Substitutions in a minibinder against a flavobacterial GLPGLI family protein

The target is a GLPGLI family protein from Flavobacteriia, and the sequence used may be just one domain of it. Its binding site is spread over several helices, strands and loops, mixing hydrophobic side chains with charged and polar ones. Nothing here has been assayed, so every structure and every effect on binding is a computed prediction.

Target sequence: MNKKYINLLIFLFLNVIVFHSQNIEGRITYLASAKKALAYIQEKGKKNKKHIRKHVNELYKKAKDVKVILSFNSVASEYHAIKKMDLTNKEEFNFTYLMSGSSKKYYTSNNVMSYENNTLDCYLLGECFLIQNLMPIWELKQETKKIGGFLCYKAVLRNKKTEKITLEAWYTPKIPYSYGVMNYFGLPGVILEISKNTIVITAIKIELNPIGKIIIKEPKKIKKLSRKEFDILKRTSFSEFYKKR

Starting binder, 64 residues: MKLTREELRAVARLFALMGVSPDGADPEDMERFFSMFDSLEELRELARELDEFGLVDFDDEDFD

A model of the two together, with the target as the first chain:
């Protein structure tokens, strides 16, 4: 066998492998939980001997864990929370569902553009929009941990006025896309956990390259607005509803 | 049951403080949330207590 032909075959084979390995797709299931916040509220009430107000306590006691799904391919991702119905097909309020994105869907592209749909303003405006999410200004940290067997790095969001950390995120470069959870995106790897004082959303199942193609269907017939354009539209079209006083 | 415009606005304000986008919430979910309270003042008291617990990031402009 001529070495020239063997080297050509190796070159062709390597090119096929490289293209295939660059197209990771998958589905990540997260669990959203307010249990950390509930435990903190209950502990604080005991230590200070202050009665937790009825509404704060009931809000968090009715905050049941929620599953959230991120589906993605090499082009885009879609995020949504799963709403459960009770045995009578009647919905009860679930604070965790609201904190996990509610009925909203979030779409993030491989060029780090993120959009969310609207629902309330769809009703009020008579028209639905995809509204651009601003990329968070992340402070990257050196701390690491493993989530679902993946090495993750920490990033934080900081309130500019108070300088307090408002959110921690853990992302893995092993899934080299800037997709994430809700409107949190733009890190050098898929976000596997976010932690806020009110809620923690952590990956519990990571399925890479499952059988069947993952197709992300972003609504094409719905107008896209920047966040600024949307805010202007609300103030000019429904000023009475969105006015300050 | 339907919320008044003022009640719906107050719920939307609290959702924003909690980091929940009100433009993505169904009006029915906002109605269910408000039904847990007897008045708009109770809703404001919830926001103040959540801030005291450090559970929300309170901004003076957001609570006007």
């Amino acid at each position: 066998m001529n070495k020239k032909y063997i080297n050509l075959l190796i070159f062709l084979f390597l090119n096929v492998i490289v293209f295939h390995s660059q197209n990771i797709e998958g589905r990540i299931t997260y669990l959203a939980s307010a249990k950390k916040a509930l435990a903190y509220i209950q502990e604080k009430g005991k230590k200070n001997k202050k009665h937790i107000r009825k509404h704060v306590n009931e809000l968090y006691k009715k905050a049941k864990d929620v599953k959230v799904i991120l589906s993605f391919n090499s082009v885009a991702s879609e995020y949504h929370a799963i709403k459960k119905m009770d045995l009578t097909n009647k919905e009860e309020f679930n604070f965790t569902y609201l904190m996990s994105g509610s009925s909203k869907k979030y779409y993030t592209s491989n060029n780090v553009m993120s959009y969310e749909n609207n629902t309330l303003d769809c009703y009020l405006l008579g028209e639905c929009f995809l509204i651009q999410n601003l990329m968070p200004i992340w402070e990257l940290k050196q701390e690491t941990k493993k989530i679902g067997g993946f090495l993750c790095y920490k990033a934080v969001l900081r309130n500019k006025k108070t300088e307090k950390i408002t959110l921690e995120a853990w992302y893995t470069p092993k899934i080299p896309y800037s997709y994430g959870v809700m409107n949190y995106f733009g890190l050098p790897g898929v976000i596997l956990e976010i932690s806020k004082n009110t809620i923690v959303i952590t990956a519990i199942k990571i399925e890479l390259n499952p059988i069947g193609k993952i197709i992300i269907k972003e609504p094409k017939k719905i107008k896209k607005l920047s966040r600024k354009e949307f805010d202007i539209l609300k103030r000019t079209s429904f000023s009475e509803f969105y006015k300050k006083r | 049951m339907k919320l008044t415009r003022e009640e719906l606005r107050a719920v939307a304000r609290l959702f924003a403080l909690m980091g929940v986008s009100p433009d993505g919430a169904d009006p029915e979910d906002m109605e269910r949330f408000f039904s847990m309270f007897d008045s708009l003042e109770e809703l404001r008291e919830l926001a103040r207590e959540l801030d005291e617990f450090g559970l929300v990031d309170f901004d003076d402009e957001d609570f006007d």

Each variant carries one substitution in the binder and is compared with the parent, meaning the best design up to that point.

1. It seems that p.Asp57Glu, when placed in the parent, is inconsequential for predicted binding. Asp57, in the binder's C-terminal loop, hydrogen-bonds to target Asn159. The longer glutamate only grazes target Asn159, Thr162 and Lys164, while binder Phe53 picks up contact with target Val56. Either that hydrogen bond is worth little or the new packing offsets its loss. The parent stays as it is.

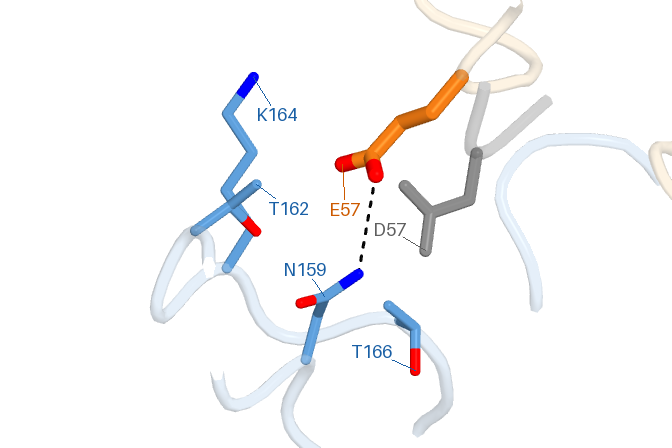
p.Asp57Glu near target Asn159, Thr162 and Lys164, with the old side chain gray, the new one orange and target residues blue. The close-ups each come from a single predicted structure, whose polar contacts are dashed; the description keeps to bonds found in a majority of the models.

2. With p.Arg9Tyr, the binder's predicted hold on the target loosens. Arg9, in helix 1, lies against target Phe241 and hydrogen-bonds to the backbone of Glu240. Tyrosine keeps Phe241, adds target Leu124 and Phe238, and hydrogen-bonds to Asp121 instead. That looks like a richer interface, but the backbone bond, or a positive charge near acidic target residues, may be worth more. Arg9 stays.

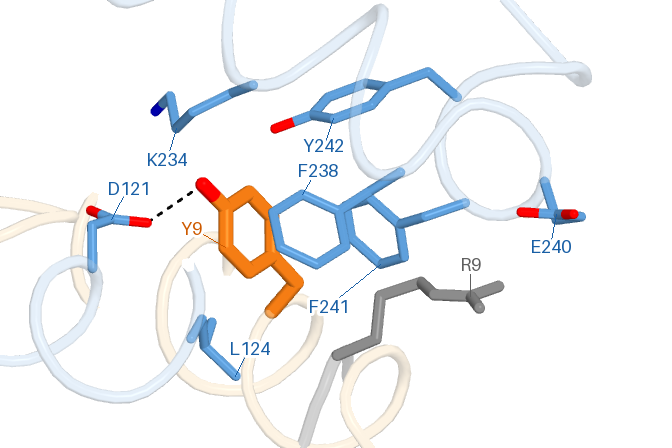
p.Arg9Tyr with target Asp121, Leu124, Phe238, Glu240 and Phe241.

3. The binder is altered by p.Phe15Trp, and its modelled grip is thereby loosened. Either ring at this helix 1 position rests on target Leu98, and the variant even gains a hydrogen bond from the backbone of binder Asp23 to target Lys104. The contacts don't explain the decline, although the larger indole finds no new partner. Phe15 is retained.

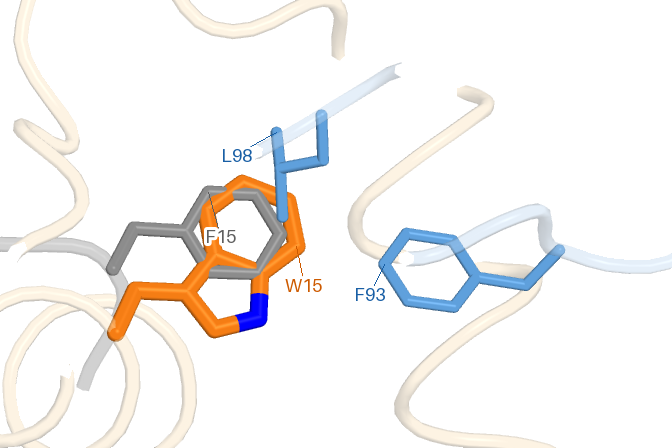
p.Phe15Trp beside target Phe93 and Leu98.

4. It seems that p.Leu50Glu is unfavorable to predicted binding. Leu50, in helix 3, only brushes target Tyr60, and glutamate has no lasting target contact. Yet the binder shifts: despite some gains elsewhere, its Phe53 loses packing on target Ile41 and a backbone hydrogen bond to Tyr40. The leucine may support neighboring side chains in a way that a charged residue cannot, and it is kept.

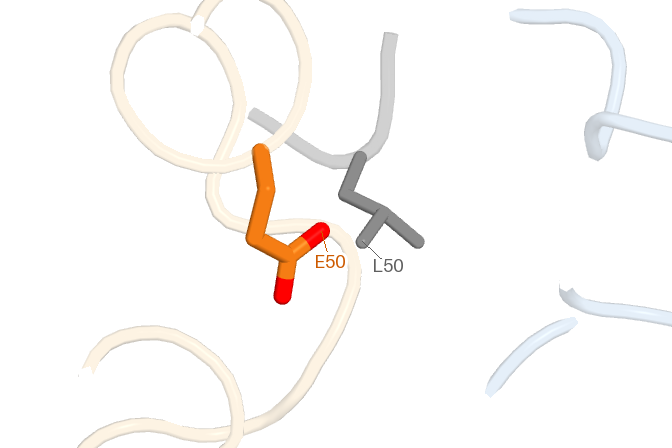
p.Leu50Glu, with the old binder laid onto the new pose and no target residue close enough to draw.

5. With p.Val20Ile, the computed hold loosens. Val20, in the loop after helix 1, sits against target Leu98 and Met99. Isoleucine keeps both and reaches target Phe95 too. An extra methyl group seems a natural match for such a greasy patch, and the contacts offer no clear reason for the result. The parent keeps valine.

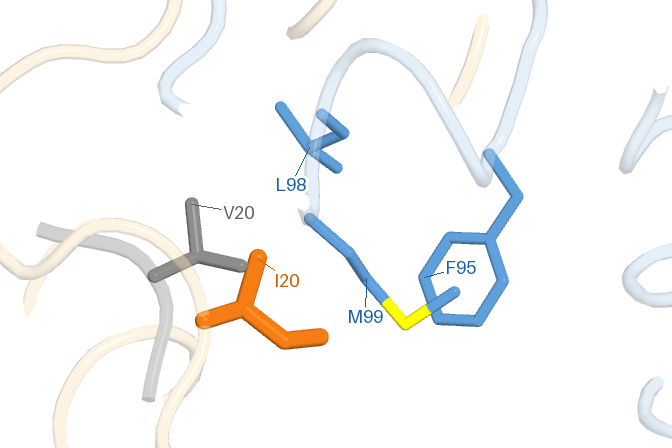
p.Val20Ile with target Phe95, Leu98 and Met99.

6. The binder is altered by p.Phe37Trp, which is predicted to loosen its grip. Phe37, just after helix 2, leans on target His55, and tryptophan extends that contact to Glu58 and Leu59. New salt bridges form elsewhere, but binder Met30 leaves target Leu120, and binder Phe53 loses its backbone bond to target Tyr40. Accommodating the bigger ring may cost more than it returns, and the substitution is dropped.

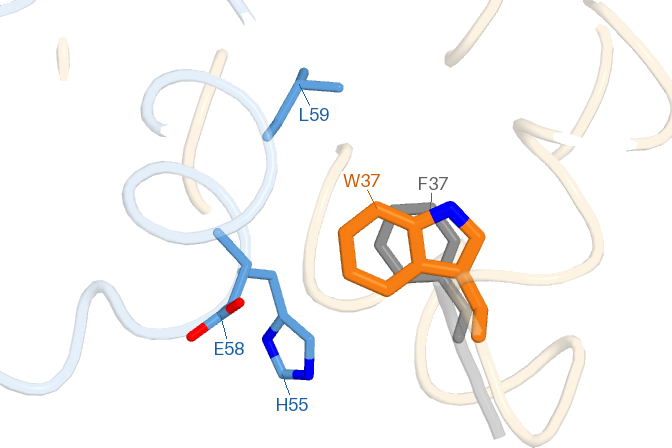
p.Phe37Trp against target His55, Glu58 and Leu59.

7. Placed in the parent, p.Gly54Asp appears unfavorable to binding in the model. The backbone of Gly54, just past helix 3, hydrogen-bonds to target Asn197. Aspartate preserves this and adds a salt bridge to target Lys164, so lost contacts are not the explanation. Glycine often permits backbone angles at helix ends that strain other residues, which could matter here. Gly54 remains.

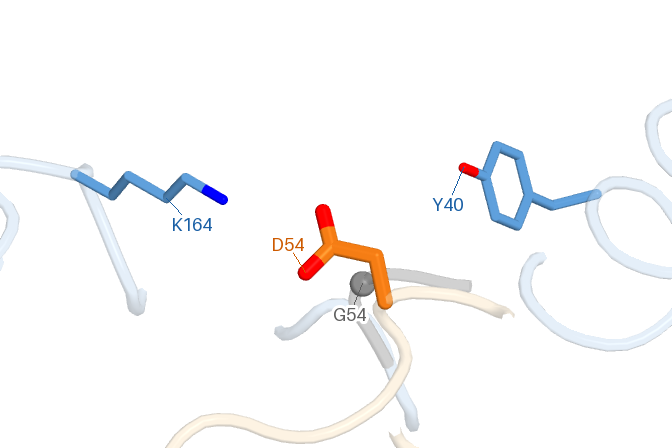
p.Gly54Asp near target Tyr40 and Lys164.

8. With p.Gly24Thr, the predicted hold tightens. Gly24, in the loop between helices 1 and 2, hardly reaches target Lys104 and Thr119, whereas threonine packs against Lys104 and Tyr115. The binder settles into a new position, where the backbones of its Pro22 and Asp23 hydrogen-bond to target Asn118. Binder Met30 and Met36 give up target Leu120 and Leu59, respectively. A small branched side chain probably fills spare room and steadies the loop, outweighing those losses. This variant becomes the parent.

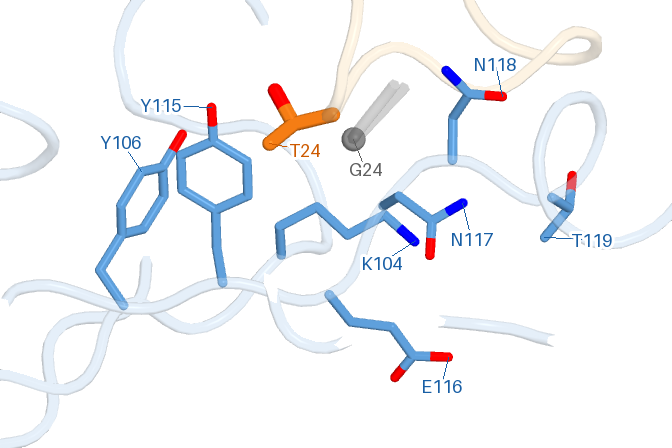
p.Gly24Thr with target Lys104, Tyr115, Asn118 and Thr119.

9. The binder is altered by p.Asp26Lys, and its expected grip is loosened sharply. In the new parent, loop residue Asp26 forms a salt bridge with target Lys104, packs against Asn118 and Thr119, and accepts a hydrogen bond from the Thr119 backbone. The lysine variant cannot be placed reliably on the target. Lysine's side chain cannot accept that bond and would repel target Lys104, a likely explanation. Asp26 stays.

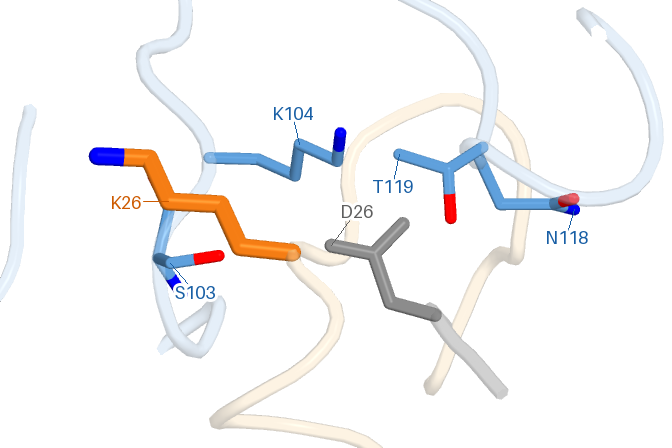
p.Asp26Lys laid onto the parent's pose, near target Lys104, Asn118 and Thr119.

10. It seems that p.Leu55Phe, when placed in the parent, is favorable to predicted binding. Leu55, in the C-terminal loop, touches target Ile41 and Asn197. Phenylalanine keeps these and also reaches target Ala37, Tyr40, Tyr60 and Thr198, although binder Phe53 loses its backbone bond to Tyr40. The ring appears to fill a largely hydrophobic, tyrosine-lined pocket that leucine only partly occupies. Phe55 is carried forward alongside Thr24.

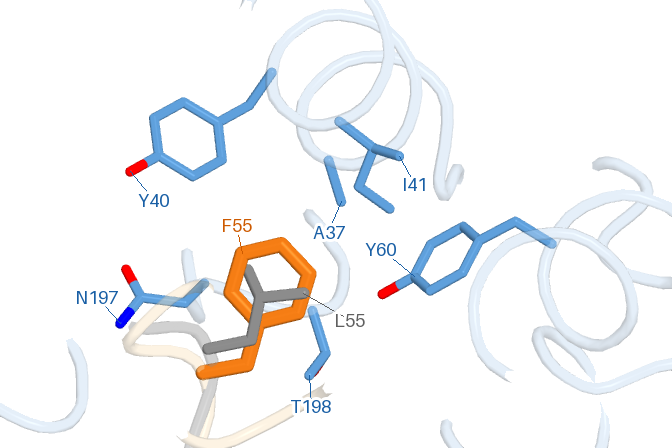
p.Leu55Phe among target Ala37, Tyr40, Ile41, Tyr60, Asn197 and Thr198.

11. With p.Met36Gln, the modelled hold loosens greatly. Met36, in helix 2, packs against target Lys62 and Phe93, while glutamine merely skims His55, Leu59 and Phe93. The binder moves, making some new contacts but losing the backbone-to-backbone bond between its Asp23 and target Asn118. The two side chains are similar in length, so the likely problem is a polar amide where the surface suits a nonpolar thioether. Methionine is retained.

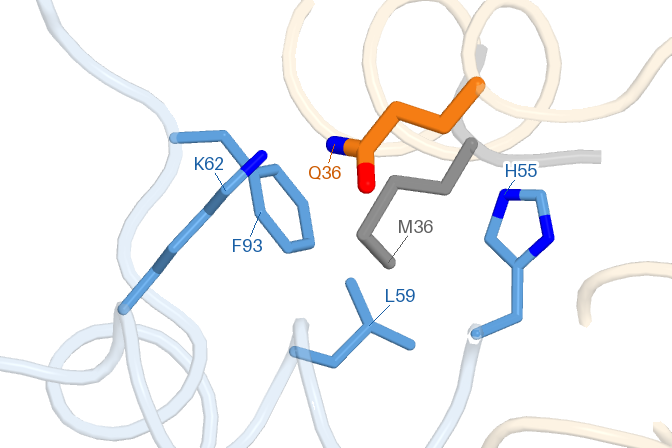
p.Met36Gln with target His55, Leu59, Lys62 and Phe93.

12. The binder is altered by p.Arg5Glu, and its predicted grip becomes much looser. Arg5, early in helix 1, lies against target Glu240 and Phe241. Glutamate keeps only a glancing contact with Phe241, and as the binder shifts, its Asp23 loses the hydrogen bonds to target Asn118. Lost packing and a negative charge near Glu240 may both contribute. The parent is unchanged.

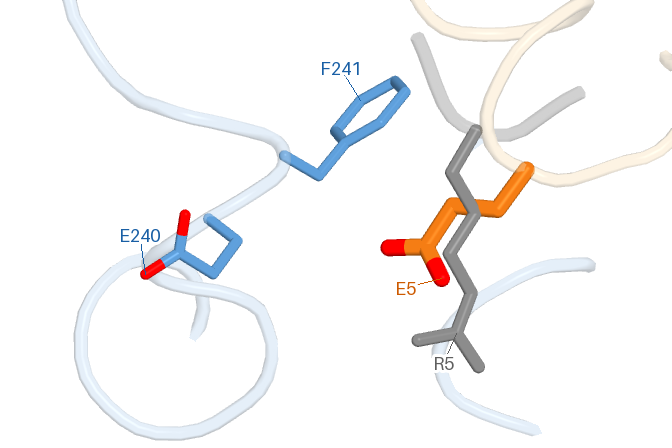
p.Arg5Glu beside target Glu240 and Phe241.

13. In the parent, p.Phe55Arg looks highly unfavorable to predicted binding. Phe55 occupies the pocket around target Tyr40, Ile41 and Tyr60, but with arginine no trustworthy binding arrangement emerges. Burying a charge there is presumably costly. Taken with the leucine comparison, this suggests that the pocket rewards hydrophobic bulk, not size alone. Phe55 stays.

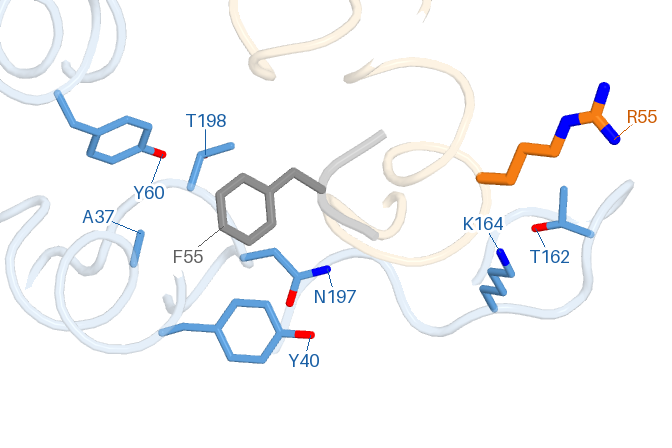
p.Phe55Arg laid onto the parent's pose, near target Ala37, Tyr40, Tyr60, Asn197 and Thr198.

14. With p.Arg5Pro, the computed hold loosens. Proline keeps none of arginine's steady contact with target Glu240 and Phe241. The binder shifts again, and its Asp23 comes away from target Ile131 and Phe230. Since an uncharged replacement also does worse, arginine's reach probably matters in itself, with repulsion perhaps explaining glutamate's larger penalty. Arg5 is kept.

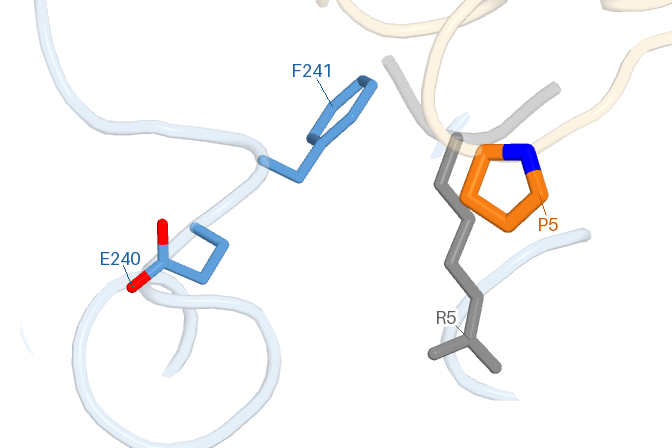
p.Arg5Pro beside target Glu240 and Phe241.

15. The binder is altered by p.Phe53Met, and its grip is expected to loosen. Phe53, at the end of helix 3, is surrounded by target Tyr40, Ile41, Lys44, Arg53 and Val56. Methionine restores the backbone hydrogen bond to Tyr40 but loses Lys44, and the salt bridge from binder Glu52 to target Arg53 disappears. A broad, rigid ring probably covers this surface better than a flexible chain. The substitution is dropped.

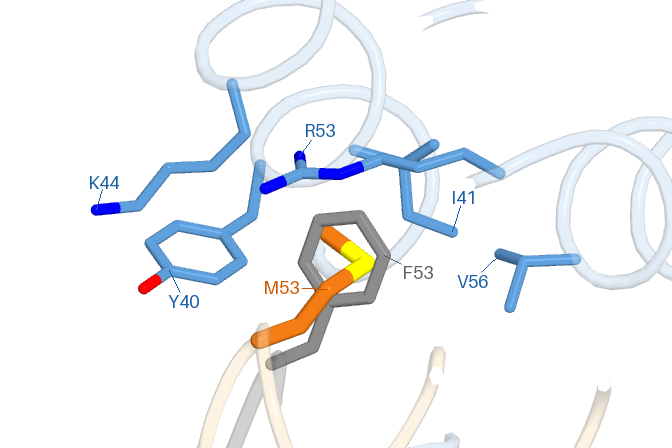
p.Phe53Met with target Tyr40, Ile41, Lys44, Arg53 and Val56.

16. It seems that p.Asp23Ala is strongly unfavorable to predicted binding. Loop residue Asp23 forms salt bridges with target Arg227 and Lys234, hydrogen-bonds to Tyr115 and packs against Ile131 and Phe230, while its backbone bonds to Asn118. The alanine variant has no dependable placement on the target. Removing the carboxylate would relieve repulsion from target Asp121, but its favorable interactions apparently count for far more. Asp23 remains.

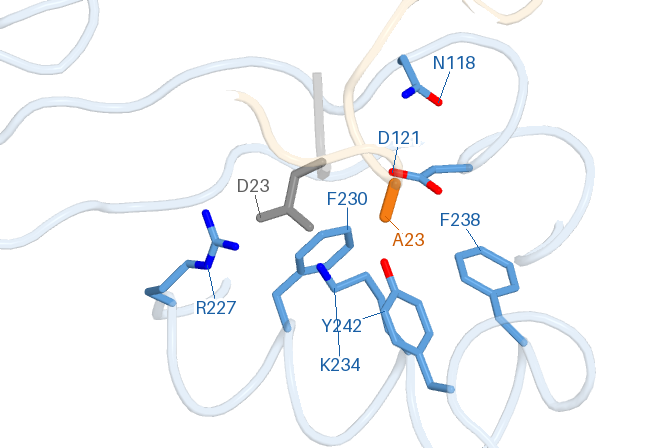
p.Asp23Ala laid onto the parent's pose, near target Asn118, Asp121, Arg227, Phe230 and Lys234.

17. With p.Asp29Glu, the predicted hold tightens. Asp29, in helix 2, hydrogen-bonds to target Ser102. Glutamate preserves that bond and also rests against target Phe93, although binder Asp23 loses one backbone bond to target Asn118. The extra methylene likely adds packing without sacrificing the polar contact, and glutamate generally suits helices better than aspartate. This variant becomes the parent.

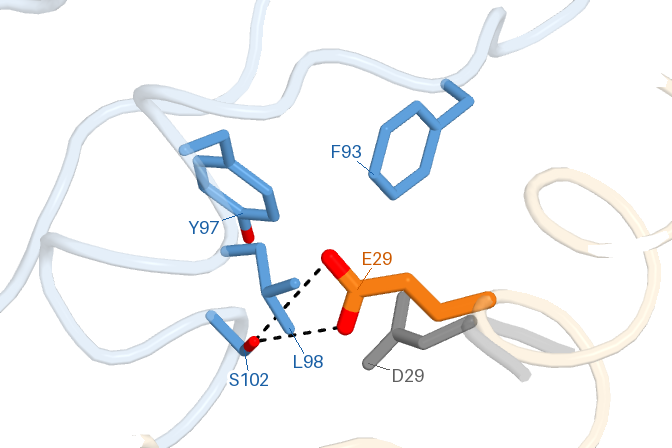
p.Asp29Glu with target Phe93, Leu98 and Ser102.

18. The binder is altered by p.Leu46Met, and its modelled grip is thereby loosened greatly. Leu46, in helix 3, nestles against target His55, Val56 and Leu59, of which methionine keeps only His55. The binder repositions, gaining contact with target Tyr123 while its Thr24 and Glu49 stop packing on target Lys104 and Arg53, respectively. Both residues are hydrophobic, so leucine's branched shape is probably what matters. Leu46 stays.

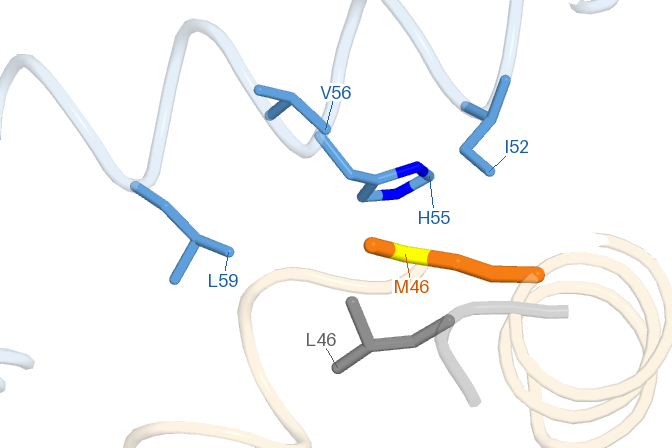
p.Leu46Met against target His55, Val56 and Leu59.

The best design overall is variant 17, which combines p.Gly24Thr, p.Leu55Phe and p.Asp29Glu. It is predicted to bind far better than the starting design, and its interface is modelled with confidence.

Final binder: MKLTREELRAVARLFALMGVSPDTADPEEMERFFSMFDSLEELRELARELDEFGFVDFDDEDFD

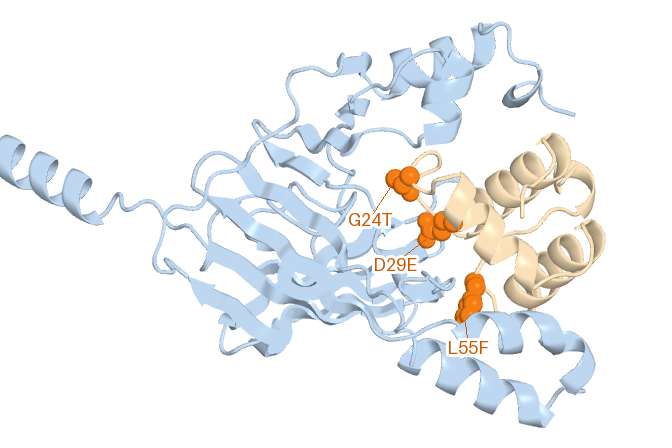
The final complex, with the target pale blue, the binder pale orange and side chains that differ from the start as orange spheres.

So what does this target want? The predictions favor well-fitted hydrophobic side chains along one stretch of the binder: Phe55 in the pocket by target Tyr40, Ile41 and Tyr60, Phe53 beside it, branched Leu46 on target Val56 and Leu59, and Met36 on target Phe93. Leu50 and Gly54 are best left in place around them.

In the loop between helices 1 and 2, the predictions favor acidic Asp23 and Asp26 facing target Arg227 and Lys104, with a small branched Thr24 against target Tyr115. In helix 2, Glu29 has the length to touch target Phe93 while bonding to Ser102. Near target Glu240 and Phe241, arginine is preferred at binder positions 5 and 9, although Arg5 makes no steady contact in the final model.

The predictions argue against charged or polar replacements at the hydrophobic positions, and against removing or reversing those loop charges. They also discourage adding bulk indiscriminately: it helps at binder positions 24, 29 and 55, but larger side chains do worse at 15, 20 and 37, even when they touch more of the target.